# Shaping a minibinder for a nucleotide hydrolase

Target sequence: MKYEKSCGAIVLKNIESKLYVLLVQQTAGHWTFPKGHVEKNETEIETALREVKEETNVDIEILEGFREKNVYSPFFNISKEVIFFLGKPINFDLKNRPGEIDVVEWVLVNDALINKITHDANRKILQKAVDFYINNYWKYDK

Starting binder: NIEELEKKLKKFIKFLRKSDNLNDFDNVVEVFLEILEKTKSEEIKELVKKYLKIVEELYMKLKEKQ

The target is the asymmetrical bis(5'-nucleosyl)-tetraphosphatase from Mycoplasmatota, and the binder has 66 residues in three helices. Helix 2 lies along a largely polar surface that includes target Q26, H30, K35, H37 and E100. Helix 1 meets target T27 and A28, while helix 3 covers target F75 and I78 and reaches target E4.

All structures and outcomes here are computed predictions, untested by experiment. Each trial alters the incumbent, the best design so far. Target residues are labelled as such; all others are the binder's.

## Helix 2 and its neighbors

Q: Can I order N27->Q, V29->I and L52->M without losing predicted binding?

A: Yes, binding should improve. The longer Q27 trades a hydrogen bond to target Q26 for bonds to the backbone of target T27, A28 and E100, a plausible source of the gain. I29 and M52 preserve the contacts around target F75. All three enter the incumbent.

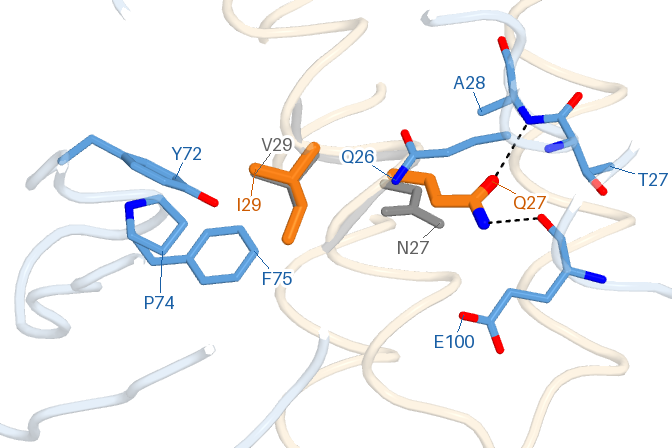
N27->Q and V29->I near target Q26, T27, A28, F75 and E100, with old side chains gray, new ones orange and target residues blue. Only one of the repeated predictions is pictured each time, with dashes for its possible hydrogen bonds; the discussion ignores those that don't recur across predictions.

Q: How would L9->F and E34->Y change engagement with the target?

A: They are predicted to strengthen it. Y34 gives up glutamate's hydrogen bonds to target H30 and T118 and rests against target T118 and H119. E30 now bonds to target H30, and K38 pairs with target D120. Position 9 makes no lasting contact either way. Both replacements carry forward.

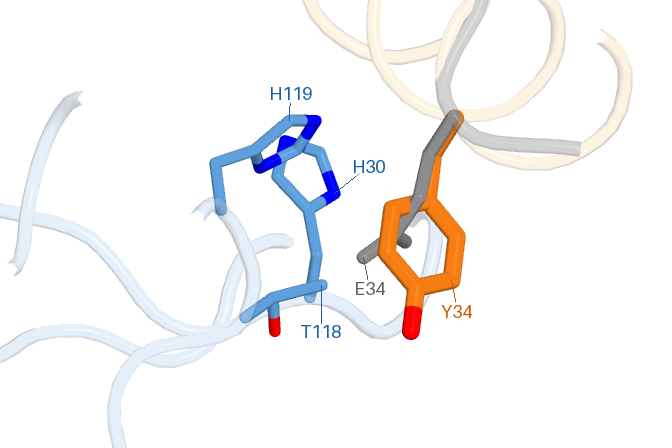
E34->Y beside target H30, T118 and H119.

Q: Up, down or flat: binding after L22->P, E30->N and M60->V?

A: Down, by prediction. Neutral N30 bonds to target Y72 but loses the salt bridge to target K35 and the bonds to target H30 and H119. V60 falls short of target I78, while P22 still touches target H37.

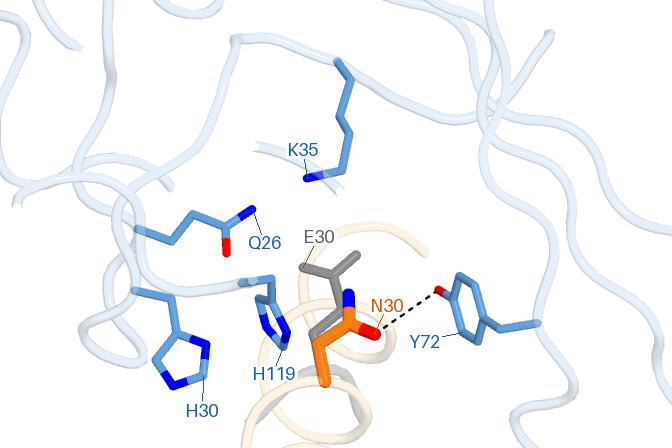
E30->N among target H30, K35, Y72 and H119.

Q: Can I order I29->K and Y34->I and expect to keep binding?

A: No, binding likely drops sharply. Both positions keep their neighbors, but K29 brings a charge to nonpolar target P74 and F75, and I34 offers no ring to target H119. Either could be costly.

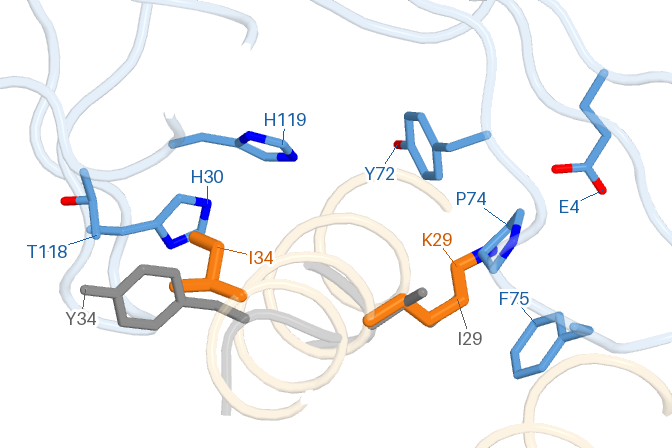
I29->K and Y34->I with target P74, F75, T118 and H119.

Q: What would D24->L and V31->Y do to engagement?

A: They should leave it about unchanged. L24 swaps charge repulsion for contact with target E100, while Y31 keeps target H30 but loses target A28. A gain and a loss may cancel, and the incumbent stays.

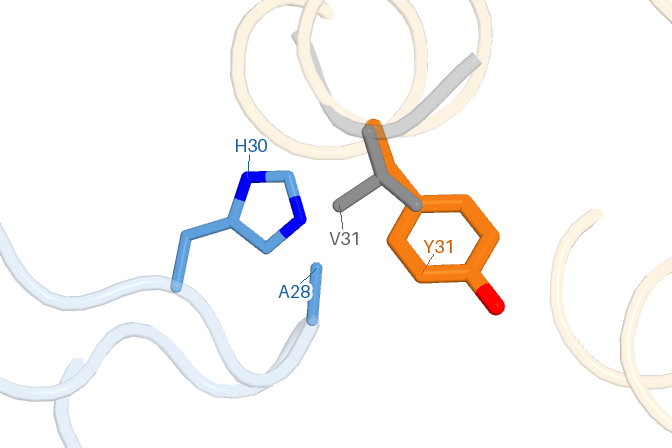
V31->Y beside target A28 and H30.

Q: Up, down or flat after F12->L, L22->D and Q27->R?

A: Predicted binding is far down. R27 forms salt bridges with target E55 and E100 but forfeits glutamine's bonds to the target backbone. L12 loses target A28, and D22 stays against target H37. New salt bridges evidently need not mean a better design.

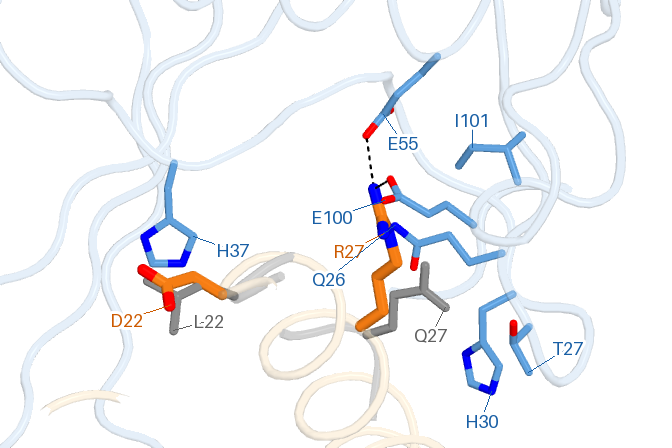
Q27->R and L22->D near target Q26, H37, E55 and E100.

## Around target F75 and the polar center

Q: Can I order I29->V and M60->Y without a predicted loss?

A: Yes, binding should hold steady. V29 still meets target P74 and F75, and Y60 takes over the contact with target I78, suggesting some latitude in size. Neither is kept.

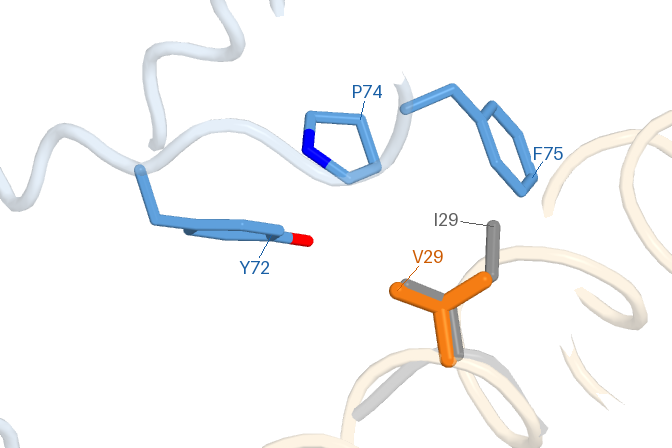
I29->V against target Y72, P74 and F75.

Q: How would V55->A and E56->A affect engagement?

A: They are expected to weaken it greatly. Position 55 still grazes target F75 and position 56 still touches it, so local contacts explain little. Farther away, E30 loses its bonds to target H30 and H119, perhaps because smaller side chains let the binder shift.

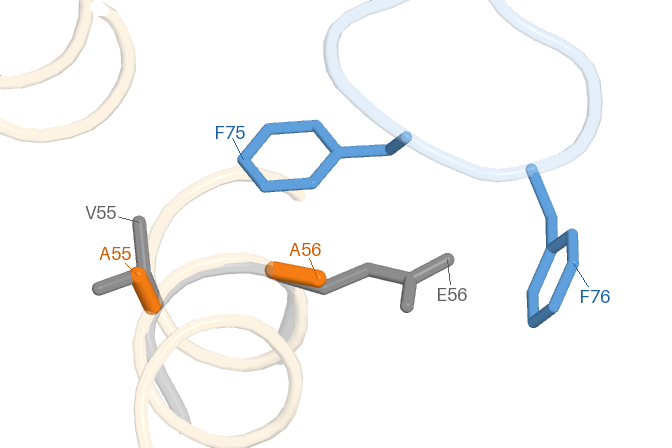
V55->A and E56->A beside target F75 and F76.

Q: Up, down or flat: binding after F15->M, Q27->M and E56->L?

A: Far down, as modelled. M27 lies against target Q26, T27 and A28 but has no amide to bond with the backbone there, a likely liability. M15 loses a faint contact with target G99, L56 stays on target F75, and E30 loses its bond to target H119.

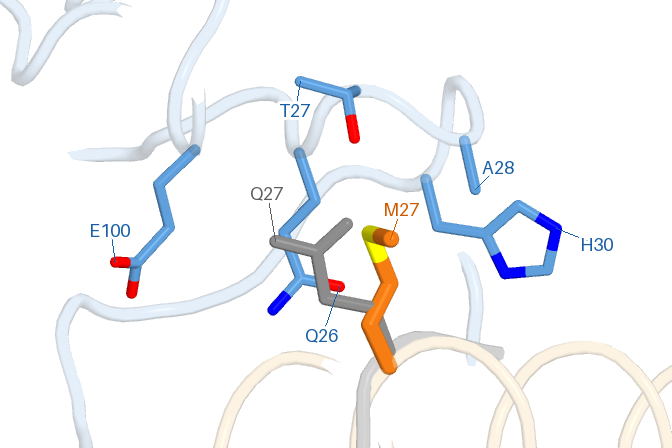
Q27->M among target Q26, T27, A28 and E100.

Q: Can I order N23->S, D24->K and D26->K and expect binding to hold?

A: No, binding likely falls steeply, and the variant cannot be placed reliably. In the incumbent, N23 bonds to the backbone of target H37, and D26 pairs with target K80. Serine may be too short for the first role, and lysine would presumably repel target K80.

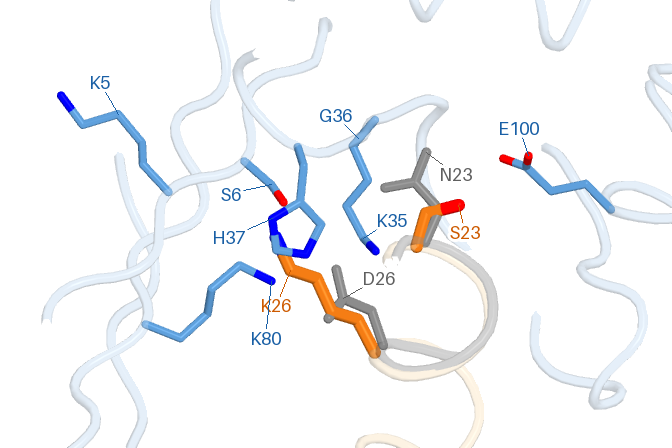
D26->K and N23->S, overlaid on the incumbent's pose, near target G36, H37 and K80.

## The edge at target E4 and I78

Q: How would N21->T, L33->V and Y59->L change engagement?

A: They likely weaken it. L59 lacks the hydroxyl that bonds to target E4 and only brushes target F75 and I78. T21 loses the bond to target E100, while V33 remains against target Y72.

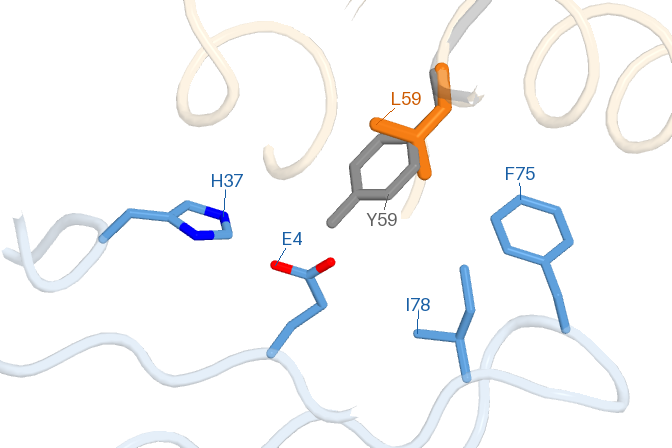
Y59->L near target E4, F75 and I78.

Q: Up, down or flat after N21->G, M60->F and K63->L?

A: Predicted binding is flat. The N21 bond to target E100 disappears, as do the K63 salt bridge and Y59 hydrogen bond to target E4. F60 keeps target I78 and adds target K2, which may compensate. The incumbent stands.

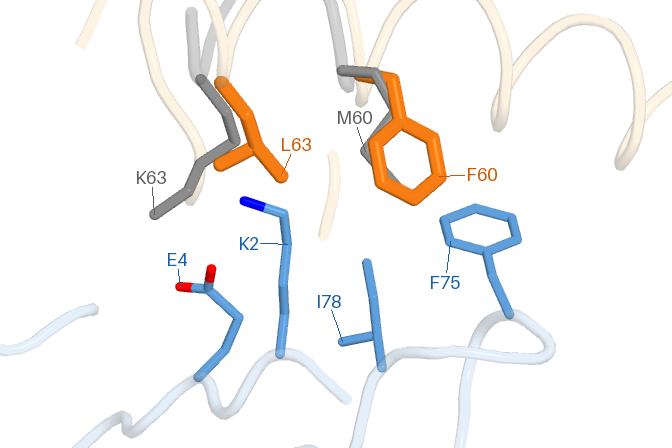
M60->F and K63->L with target K2, E4 and I78.

## Around target H30 and K35

Q: Can I order V31->I and V55->Y without losing predicted binding?

A: No, it likely drops. I31 loses target A28. Y55 sits more fully on target F75, but I29 and M52 lose that ring and M60 loses target I78, as though the tyrosine crowds them out.

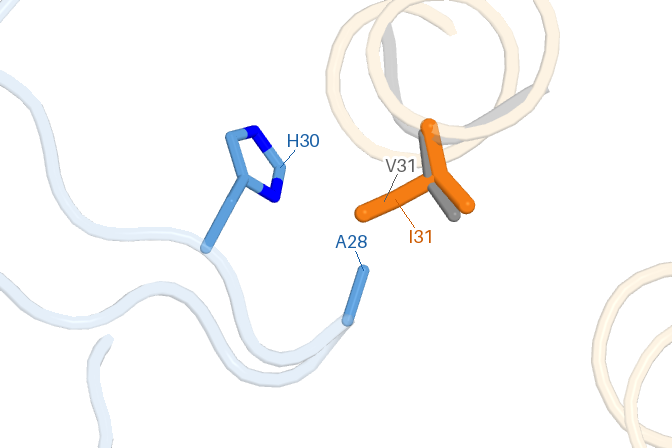
V31->I beside target A28 and H30.

Q: What would K8->I and E30->D do to engagement?

A: They are predicted to weaken it greatly. D30 keeps the salt bridge to target K35 and bonds to target Y72, but loses target H30 and H119, so length seems to matter alongside charge. Position 8 has no stable target contact, though I8 could affect the fold.

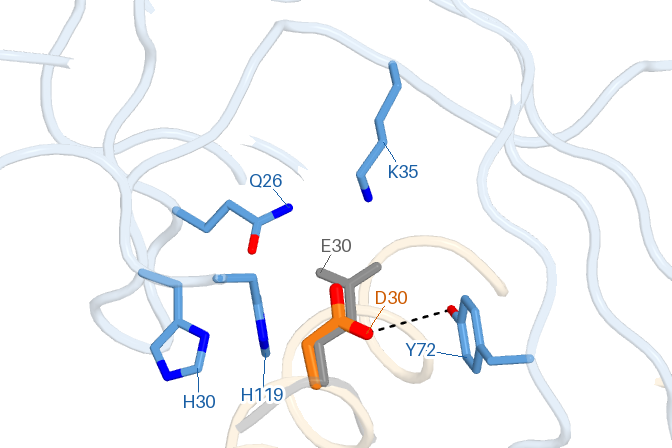
E30->D among target H30, K35, Y72 and H119.

Q: Up, down or flat: binding after N23->R, Q27->T and E30->Y?

A: Far down, by prediction, with no trustworthy placement. The original residues supply much of helix 2's hydrogen bonding, plus the salt bridge to target K35. The cost of each replacement cannot be separated.

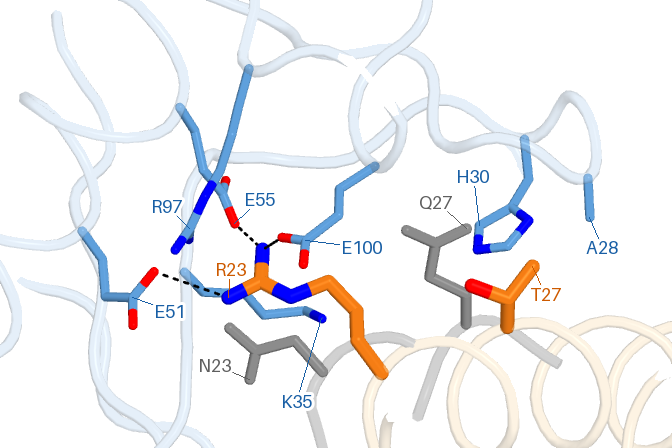
N23->R and Q27->T near target A28, H30, E51 and E100.

Q: Can I order F12->Y, V31->P and K63->R and expect to keep binding?

A: No, a large drop is likely. Y12 and P31 retain their contacts. R63 still pairs with target E4 and adds a bond to the backbone of target Y3, but nears positive target K2. Proline may distort helix 2, which would fit Q27 losing its bonds to target T27 and A28.

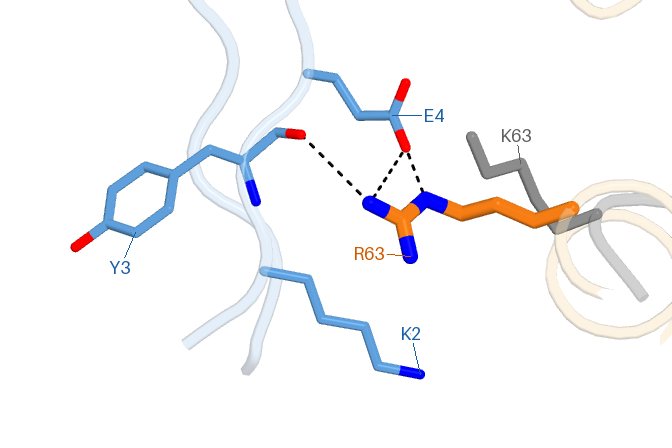
K63->R beside target K2, Y3 and E4.

## The flanks at target E100 and E4

Q: How would N23->E, Q27->M and Y59->R change engagement?

A: They should weaken it severely, and the modelled arrangement is too uncertain to read contacts from. Plausibly the binder misses the amides that grip the target backbone and the ring that covers target F75 and I78.

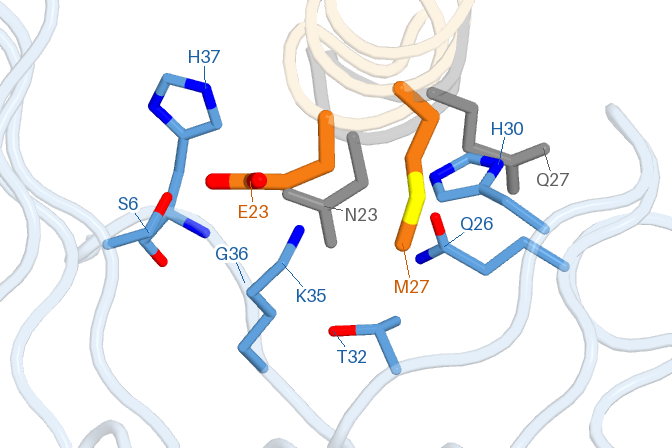
N23->E and Q27->M, overlaid on the incumbent's pose, near target Q26, H30, G36 and H37.

Q: Up, down or flat after F15->M and D24->L?

A: Predicted binding is up. M15 contacts target T27, where F15 only skims target G99. L24 removes a negative charge beside target E100 and leans against it, and N23 gains a bond to that same residue. Relieved repulsion is a reasonable explanation, though neither replacement is tested alone. Both join the incumbent.

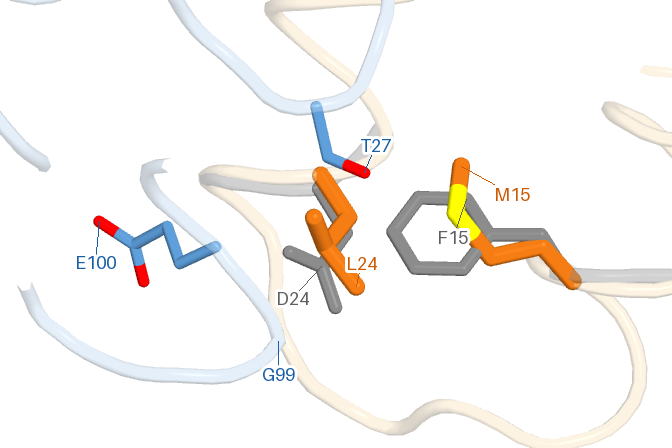
D24->L and F15->M with target T27, G99 and E100.

Q: Can I order E56->L and Y59->K without a predicted loss?

A: No, binding likely drops. K59 forms a salt bridge with target E4 but abandons target F75 and I78 and approaches positive target K80. L56 stays on target F75. The new charge pair seems a poor trade for tyrosine's ring.

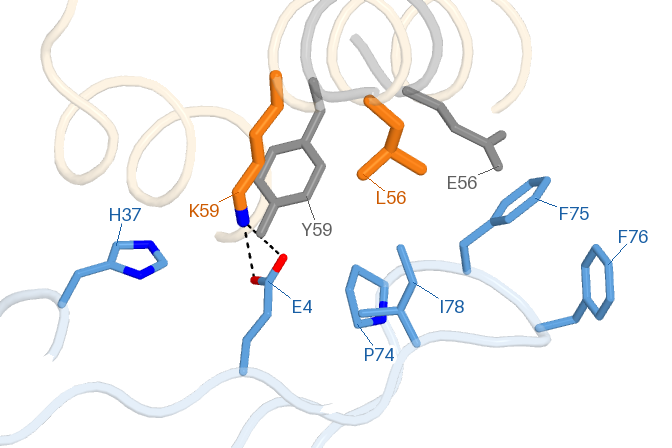
Y59->K and E56->L near target E4, F75 and I78.

## What this target wants

The best design carries L9->F, F15->M, D24->L, N27->Q, V29->I, E34->Y and L52->M. It is predicted to bind far better than the start, with a confidently modelled interface.

Final sequence: NIEELEKKFKKFIKMLRKSDNLNLFDQVIEVFLYILEKTKSEEIKELVKKYMKIVEELYMKLKEKQ

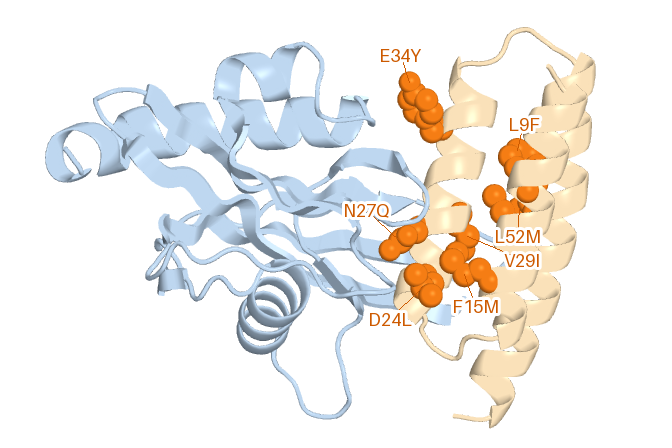
The final complex, with the target pale blue, the binder pale orange and side chains that differ from the start as orange spheres.

The predictions favor a closely fitted polar face on helix 2. That means amides at N23 and Q27 for the target backbone, an acid at D26 for target H37 and K80, and the full reach of E30 for target H30 and K35. Beside these, they favor uncharged L24 at target E100, M15 at target T27, compact V31 at target A28 and aromatic Y34 at target H119.

Around target F75 and I78, they favor hydrophobic side chains at 29 and 52, a large one at 60, and tyrosine at 59. N21 and K63 look more negotiable.

They argue against shortening E30, removing the amides at 23 or 27, placing positive charge at 26, 29 or 59, putting proline at 31, adding bulk at 55, or trimming 55 and 56 together. Every trial combines replacements, so each single-position preference remains an inference.